Researcher: How can an antibody cover exposed hydrophobic side chains while also satisfying the charged groups beside them? That is the problem at this site on a Streptococcus nucleotidyltransferase domain protein.

The target: MVYTIDQIKEKIVPIAKQYDLSKIYLFGSYARGEADEKSDVDIALELEDDSIYFDVYGRLLTIFDGNIDILLVSDLLSPKTNIGKLVKKNFLNDREVIYEKSIS

The starting Fv: VH: EVQLVQSGAEVKKPGSSVKVSCKASGGTSSNYNFSWVRQAPGQGLEWMGGIVGIYDVANYAQKFQGRVTITADESTSTAYMELSSLRSEDTAVYYCARAKLVSLILIPESWGQGTLVTVSS VL: NFMLTQPHSVSESPGKTVTISCTRSSGRIIGNALYWYQQRPGSAPTTVIYRYSMRPSGVPDRFSGSIDSSSNSASLTISGLKTEDEADYYCQSADPTKGVNVFGGGTKLTVL

Modelled complex:
């Protein structure tokens, strides 16, 4: 099944609110409009505290039936391998904000 | 439905090199990501490295860094793994796999039939 | 560096259920996509579980995968055992800081 961006947002927003996340990016094939039935949803989380990352990961993995890849923006921006550098370049070119906490 | 066909078995002397090919055929995917995994006799699976073939970008396991080179030829849908400075402990079956890039990692999903490389003096 | 520890061997009778564990020595089991592979004697490995619990097309639903974050482990469960399930089973996880895959040591399943 190929999700629409609105379907992705509907699934993500409740989790983002529950964990008080600040910003979530979509990237990869879904952000480029090139997704097919074998594509994962690629998202990146802005987190200062990695302790909630694994809880968020487990929740989203279940919600998307395993068809999601969840990365930290901090890891993407500080790559340690050549493939990591490639993914950083693609992230910076493709990313779209799909959730941002309201400023109050 | 994607089939991976590897080159035939090889017998090599210590200190030489081997280059194993892996041709992808069938299927409709434009995915050129490959992993290489080996298995010594009676032993478990050992990841050697992988490649994002469209961009010709590879990662290698630390154990093989400096001895292994993984390449891909998009025009022939073929991946290659070259291992140099062969030793007797390099005797193994070498598998290629179509890989999926997940969390910066090239994870094997569909495997070739394997290529036996025997290194003997 | 981390290791994935599996029992060396397990055995069980046809029709019964077996569970094979995979324990990660450092870092978290969750957050690092985990696969299970089956290897029958003389054959190439095949994927039986991807992303902790998902089955590829053609894998019987008697194969299931799970995780236990508190013990930092994953499990492969095979119910309704058949003699054709006799094989070696490997878990695999990743070290994203080094960009590499790590396999468990493998578990030999005997169906008696």
């Amino acid at each position: 099944m190929v999700y629409t961006i609105d379907q992705i947002k509907e699934k993500i927003v409740p989790i983002a609110k529950q964990y008080d996340l600040s910003k979530i990016y979509l990237f990869g094939s879904y952000a480029r409009g090139e997704a097919d039935e074998k594509s994962d949803v690629d998202i990146a989380l802005e987190l200062e505290d990695d302790s909630i990352y694994f809880d968020v990961y487990g929740r989203l993995l279940t919600i998307f039936d395993g068809n999601i890849d969840i990365l930290l923006v901090s890891d993407l921006l500080s790559p340690k391998t050549n493939i990591g550098k490639l993914v950083k370049k693609n992230f910076l070119n493709d990313r779209e904000v799909i959730y941002e906490k309201s400023i109050s | 439905e994607v089939q991976l066909v590897q080159s035939g078995a090889e017998v090599k002397k210590p200190g030489s090199s081997v280059k194993v090919s892996c041709k992808a055929s069938g299927g409709t995917s434009s995915n050129y990501n490959f992993s290489w995994v080996r298995q010594a006799p009676g032993q478990g699976l050992e990841w050697m490295g992988g490649i994002v073939g469209i961009y010709d970008v590879a990662n290698y396991a630390q154990k093989f860094q400096g001895r292994v080179t993984i390449t891909a030829d998009e025009s022939t849908s073929t991946a290659y793994m070259e291992l140099s400075s062969l030793r007797s402990e390099d005797t193994a079956v070498y598998y290629c796999a179509r890989a999926k890039l997940v969390s910066l990692i090239l994870i094997p999903e569909s495997w070739g039939q394997g290529t036996l490389v025997t290194v003997s003096s | 560096n981390f290791m994935l520890t599996q029992p060396h061997s397990v055995s069980e009778s046809p029709g019964k259920t077996v569970t094979i564990s995979c324990t990660r020595s450092s870092g978290r089991i969750i957050g690092n996509a985990l696969y299970w592979y089956q290897q029958r004697p003389g054959s190439a490995p095949t994927t039986v579980i991807y992303r902790y619990s998902m089955r590829p097309s053609g894998v019987p639903d008697r194969f299931s995968g799970s995780i236990d974050s508190s013990s930092n482990s994953a499990s492969l469960t095979i119910s309704g055992l058949k003699t054709e399930d006799e094989a070696d089973y490997y878990c695999q996880s990743a070290d994203p800081t080094k960009g590499v895959n790590v396999f468990g040591g493998g578990t030999k399943l005997t169906v008696l």

Modeller: The structures and binding effects are all computed, not measured, and may be mistaken. HC and LC mark the antibody's heavy and light chains, unprefixed residues are the target's, and numbering is sequential along each chain.

Initially, HC CDR2 and CDR3 cover the helix bearing Ile83, Leu86 and Val87. LC CDR1 meets Phe54 and Tyr57, while HC Lys100 and LC Arg51 pair with Asp40. Each mutant is compared with the template, the best design so far.

Researcher: Is the mutant with HC Y55T and HC L101Y predicted to bind better?

Modeller: No, predicted far worse. HC Tyr101 leans on Ile83 and Val87, but HC Thr55 loses the tyrosine's contact with Leu86. The pose shifts, and HC Val57 leaves Leu86 too. Uncovering that leucine may be costly.

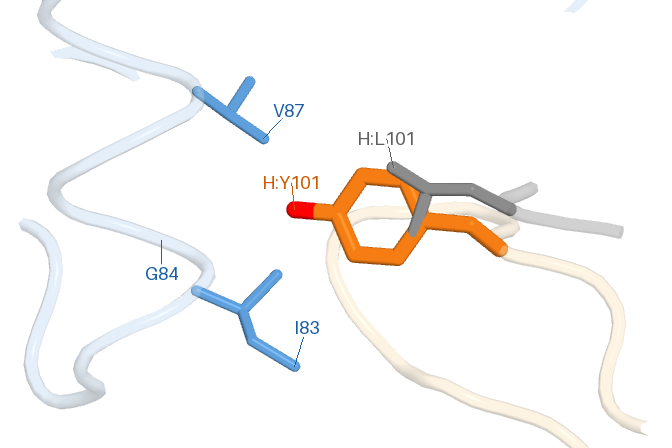
HC L101Y beside Ile83 and Val87, with the old side chain gray, the new one orange and target residues blue. In every panel, a dashed line is a polar contact in that particular model; the text goes by what most predictions agree on, which may be fewer bonds.

Researcher: Tell me plainly whether LC P96Y with LC T97R helps or harms.

Modeller: It helps, by prediction. These CDR3 positions previously offered little contact. Now LC Tyr96 rests against Leu71 and hydrogen-bonds to Asp75, while LC Arg97 forms salt bridges with Asp50 and Asp75. Both plausibly suit this acidic patch, and both enter the template.

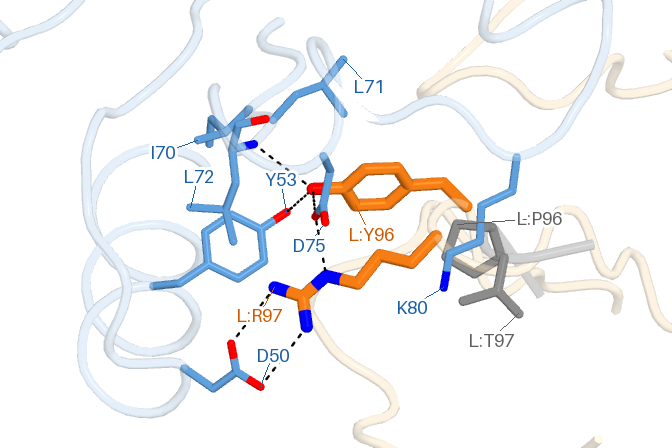
LC P96Y and LC T97R near Asp50, Leu71 and Asp75.

Researcher: Rate HC N59S with LC R28L as positive, negative or null for affinity.

Modeller: Negative, the prediction says. HC Ser59 still reaches Ile83 but lacks asparagine's hydrogen bonds to Thr81 and the Asn82 backbone, perhaps being too short. LC Leu28 meets Phe54, as the arginine does.

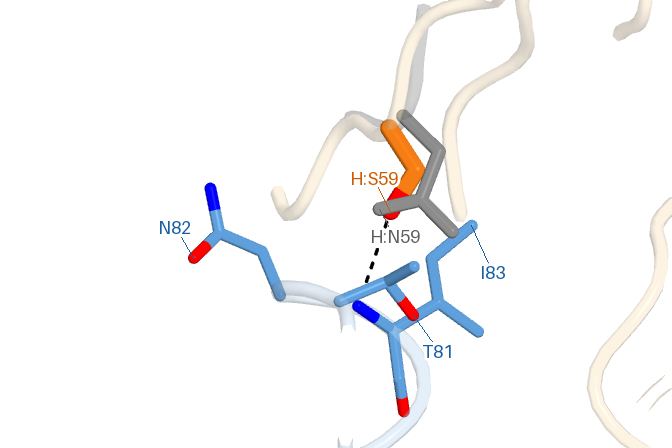
HC N59S beside Thr81, Asn82 and Ile83.

Researcher: Up, down or flat: binding after HC Y55D and LC R28S?

Modeller: Predicted sharply down. No reliable pose emerges, so I can only infer that small polar residues poorly replace the side chains covering Leu86 and Phe54.

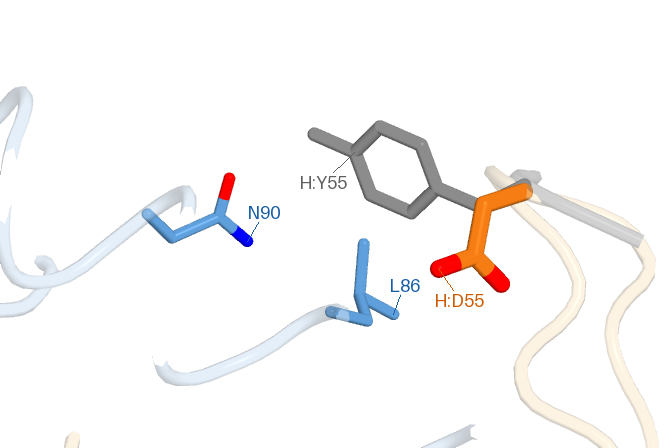
HC Y55D laid onto the template's pose, near Leu86 and Asn90.

Researcher: Should I worry about combining HC S103I, HC L106Q, LC G31A and LC R97N?

Modeller: Yes, binding is predicted to worsen greatly. In the template, HC Ser103 bonds to Asp69, HC Leu106 covers Ile83 and LC Arg97 pairs with aspartates. The mutant has no dependable pose to show which change matters.

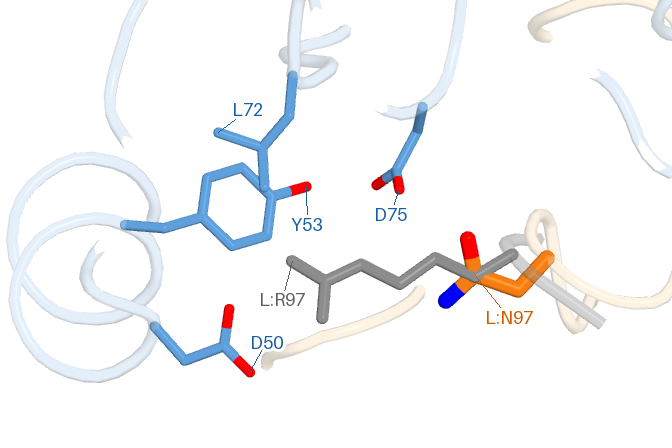
LC R97N overlaid on the template's pose, near Asp50 and Asp75.

Researcher: True or false: HC L101F with LC Y96I strengthens binding.

Modeller: False; predicted binding weakens. HC Phe101 adds contact with Val87, but LC Ile96 gives up Leu71 and has no hydroxyl for Asp75. HC Asn59 also loses its bonds to the target's backbone. These losses seem to outweigh the added packing.

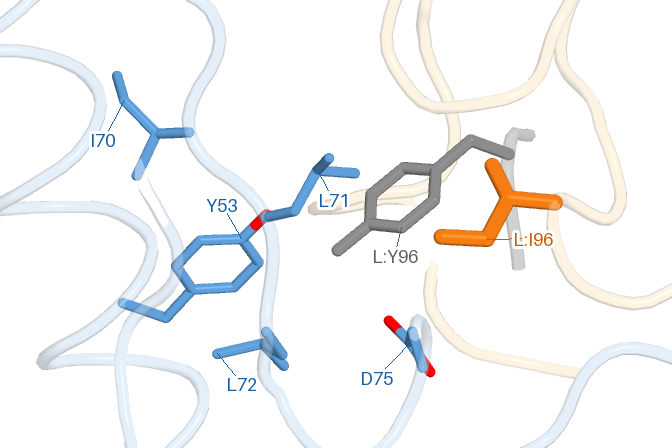
LC Y96I near Leu71 and Asp75.

Researcher: Do HC V102I, HC L104M, LC N32H and LC R97L make a better binder?

Modeller: No, predicted worse. HC Met104 trades Leu71 for Leu76 and Gly84, while HC Ile102 and LC His32 remain peripheral. Uncharged LC Leu97 forfeits the salt bridges to Asp50 and Asp75, a possible cause.

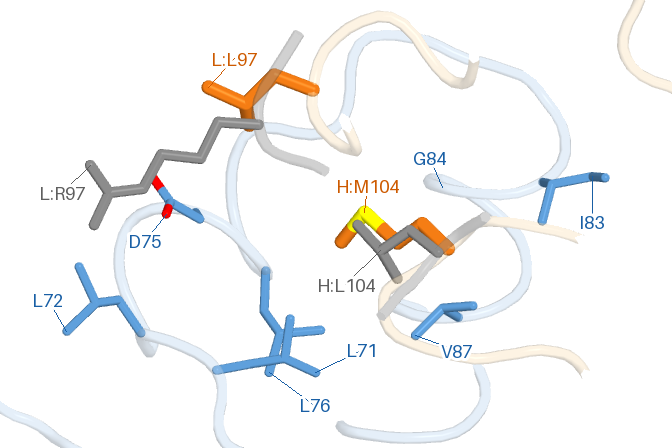
HC L104M and LC R97L among Leu71, Asp75, Leu76 and Val87.

Researcher: Do HC V57H, HC V102N, LC I30E and LC R97K help or harm?

Modeller: They harm predicted binding severely. HC His57 loses Ile83, and LC Lys97 keeps Asp75 but not Asp50. LC Glu30 only grazes Phe54 and Tyr57, whose rings probably prefer isoleucine's hydrocarbon to a carboxylate. HC Asn102 stays marginal.

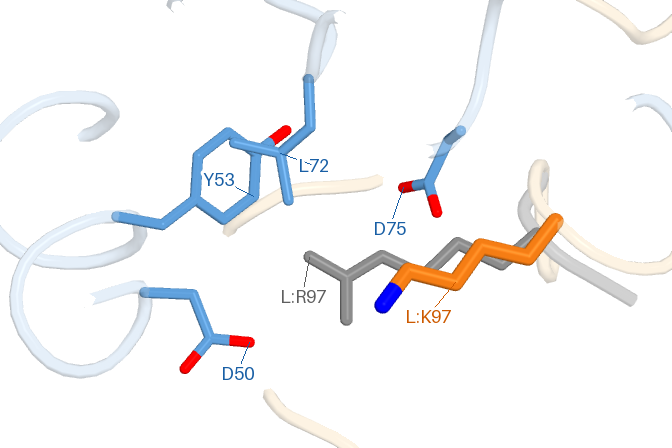
LC R97K near Asp50 and Asp75.

Researcher: Positive, negative or null: HC S103H with LC A33Y?

Modeller: Negative for predicted affinity. HC His103 exchanges serine's side-chain bond to Asp69 for bonds to Tyr53 and the Ile70 backbone. LC Tyr33 reaches Leu61 and bonds to the Ile68 backbone, which LC Arg51 releases. With so much gained, the contacts don't readily explain the decline.

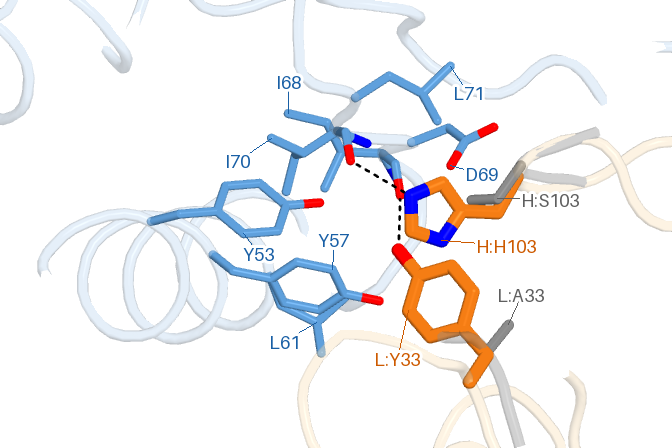
HC S103H and LC A33Y among Tyr53, Leu61, Ile68 and Asp69.

Researcher: Which way does binding go after HC V52F, HC L101I, HC S103R and LC N32F?

Modeller: Far down, as modelled, and the pose is uncertain. Larger residues might crowd Ile83 and Leu86, where HC Val52 sits, or Asp69, where HC Ser103 bonds, but that is conjecture.

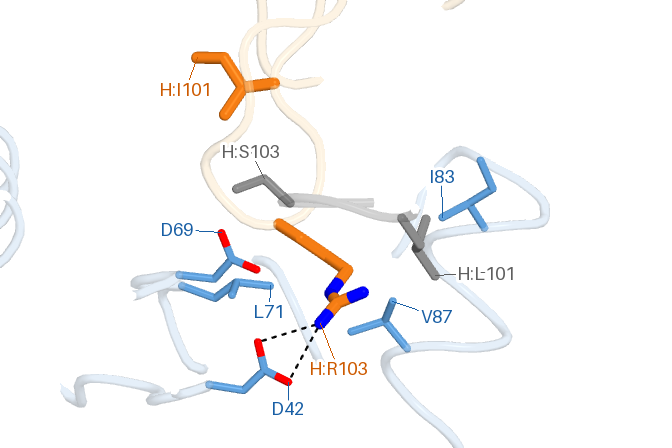
HC S103R and HC L101I placed on the template's pose, near Asp69, Ile83 and Val87.

Researcher: Should I worry about HC L104M, LC R28N, LC A33Y and LC M54K?

Modeller: No, they are expected to enhance binding. LC Lys54 turns simple contact with Asp65 into a salt bridge and a backbone hydrogen bond. LC Tyr33 reaches Leu61 and Ile68, HC Met104 reaches Leu76 and Gly84, and LC Asn28 retains Phe54. The methionine and tyrosine also occur in losing mutants, so context seems to matter. All four join the template, where LC Arg97 no longer pairs with Asp50.

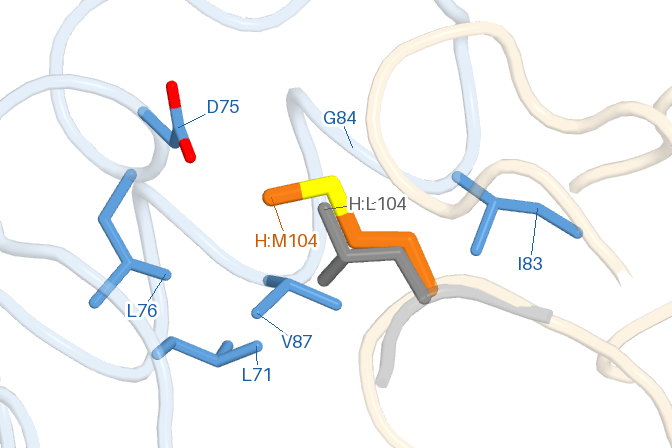
HC L104M beside Leu76, Gly84 and Val87.

Researcher: True or false: LC R51G with LC R97N strengthens binding.

Modeller: False; computed binding gets much weaker. The arginines' salt bridges to Asp40 and Asp75 vanish, the pose moves, and LC Lys54 loses its pairing with Asp65. Abandoning these carboxylates together probably explains it.

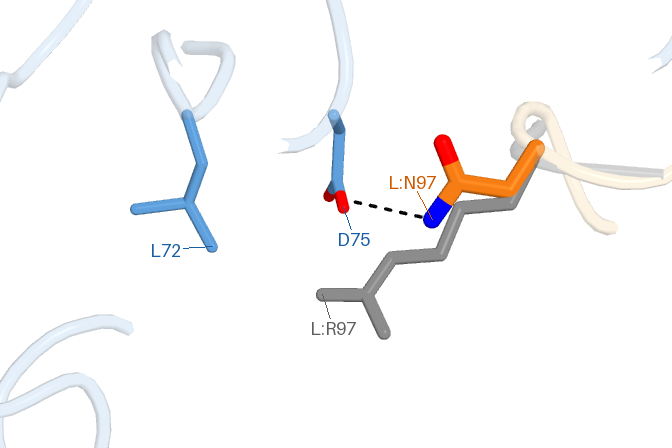
LC R97N near Leu72 and Asp75.

Researcher: Is the mutant with LC I30L and LC K98D the better binder?

Modeller: Yes, predicted better, and it becomes the template. LC Leu30 preserves contact with Tyr57. Whereas LC Lys98 only brushes Thr81, LC Asp98 forms a salt bridge with Lys80. The charge reversal may help, though neither mutation is isolated.

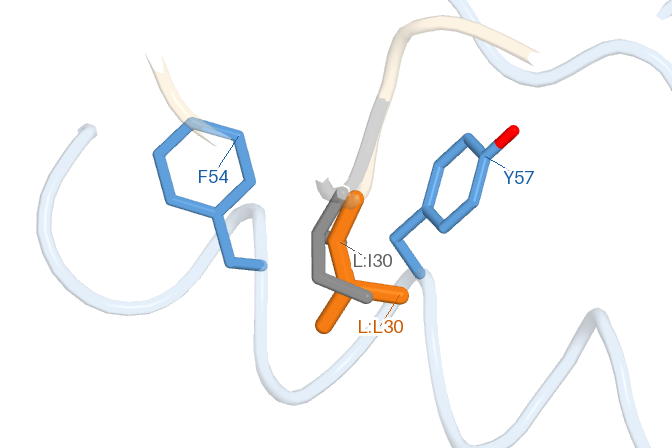
LC I30L beside Phe54 and Tyr57.

Researcher: Plainly, does HC N59L with LC R97Q help or harm?

Modeller: It harms, by prediction. HC Leu59 touches Thr81 and Ile83 but cannot reproduce asparagine's hydrogen bonds. LC Gln97 reduces the Asp75 salt bridge to a hydrogen bond. Either could contribute.

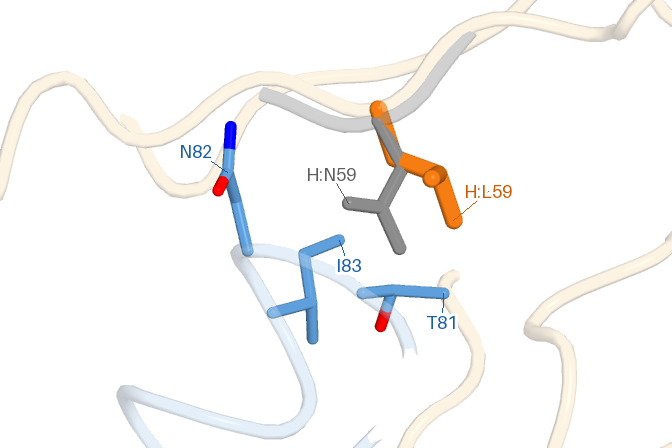
HC N59L beside Thr81, Asn82 and Ile83.

Researcher: How do you rate LC Y33L with LC R97N for affinity?

Modeller: Strongly negative, as computed. LC Leu33 loses tyrosine's contact with Leu61 and its bonds to the Gly66 and Ile68 backbone, suggesting that hydrophobicity alone is insufficient there. LC Asn97 also drops the Asp75 salt bridge.

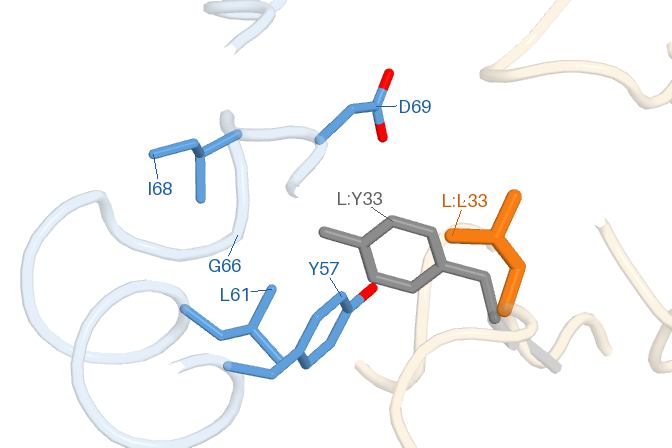
LC Y33L near Leu61, Gly66 and Ile68.

Researcher: Up, down or flat after HC Y55H and LC D98L?

Modeller: Predicted about flat, so the template stays. HC His55 still covers Leu86, suggesting that another ring can serve. LC Leu98 loses the Lys80 salt bridge, which may therefore matter little.

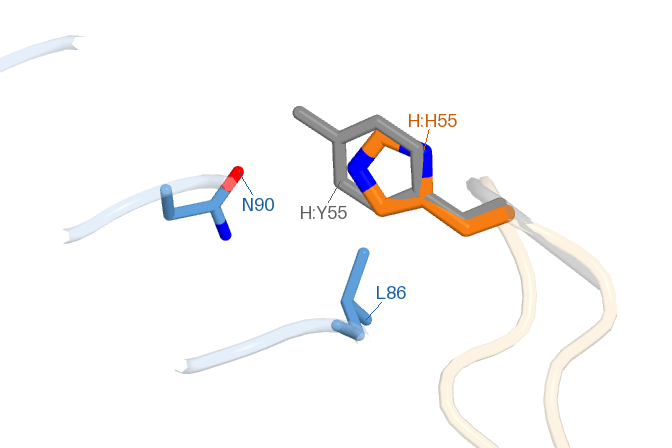
HC Y55H near Leu86 and Asn90.

Researcher: Is HC K100H with LC R97Y cause for worry?

Modeller: No, predicted binding hardly changes, and the template stands. HC His100 holds Asp40 by a hydrogen bond instead of a salt bridge and releases Lys38. LC Tyr97 loses the charge pairing with Asp75 but spreads over Ser78, Pro79 and Lys80, bonding to the Ser78 backbone. That may compensate.

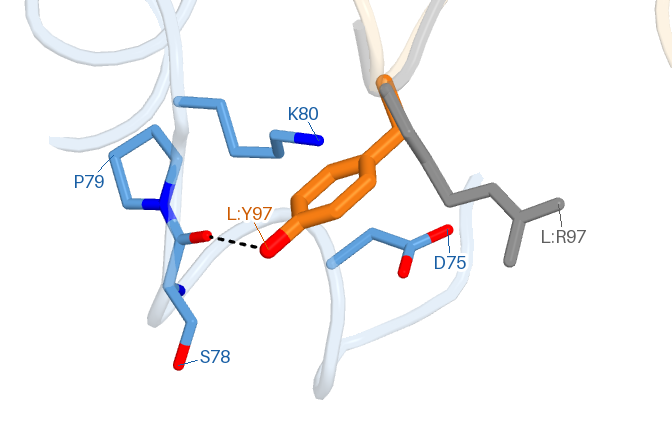
LC R97Y beside Asp75, Ser78, Pro79 and Lys80.

Researcher: True or false: LC N28Y with LC G99M strengthens binding.

Modeller: False; modelled binding is far weaker. LC Tyr28 keeps Phe54, and LC Met99 adds contact from Pro79 to Thr81, though HC Val57 leaves Leu86. The contacts hardly explain so large a drop; perhaps the loop needs glycine's flexibility.

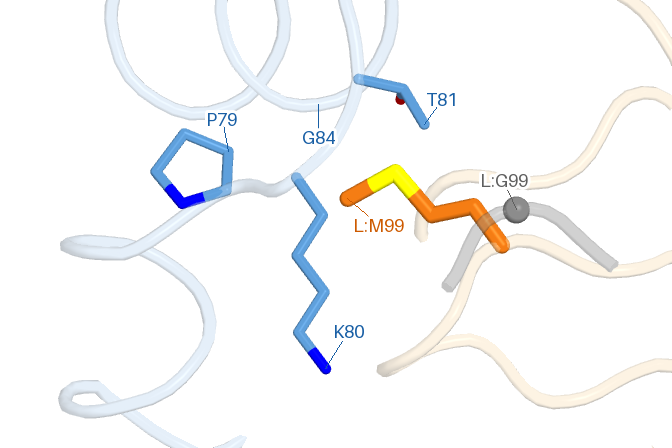
LC G99M near Pro79, Lys80, Thr81 and Gly84.

Researcher: Which design is best overall?

Modeller: The template carrying HC L104M and LC R28N, I30L, A33Y, M54K, P96Y, T97R and K98D. It is predicted to bind far better than the start, with a confidently modelled interface.

Its sequence: VH: EVQLVQSGAEVKKPGSSVKVSCKASGGTSSNYNFSWVRQAPGQGLEWMGGIVGIYDVANYAQKFQGRVTITADESTSTAYMELSSLRSEDTAVYYCARAKLVSMILIPESWGQGTLVTVSS VL: NFMLTQPHSVSESPGKTVTISCTRSSGNILGNYLYWYQQRPGSAPTTVIYRYSKRPSGVPDRFSGSIDSSSNSASLTISGLKTEDEADYYCQSADYRDGVNVFGGGTKLTVL

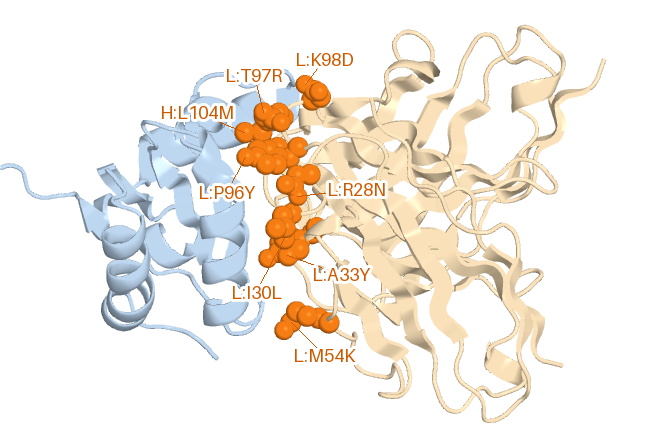
The final complex, with the target pale blue, the antibody pale orange and side chains that differ from the start as orange spheres.

Researcher: What does this target want from a binder?

Modeller: Since the mutations come in groups, individual preferences are inferences. The predictions favor hydrophobic cover over Ile83, Leu86 and Val87, from HC Val52, Val57, Met104 and Leu106 and a ring at HC 55. They favor HC Asn59 for hydrogen bonds at that helix's start, an aliphatic residue at LC 30 against Tyr57, and tyrosines at LC 33 and 96 that combine packing with hydrogen bonding.

Around the acidic residues they favor positive partners: LC Arg51 for Asp40, LC Lys54 for Asp65 and LC Arg97 for Asp75, although tyrosine at LC 97 is tolerated alongside HC His100. They argue against small polar residues at HC 55, asparagine at LC 97, a carboxylate at LC 30, and added bulk at HC 103 or LC 99, even when that bulk brings new contacts.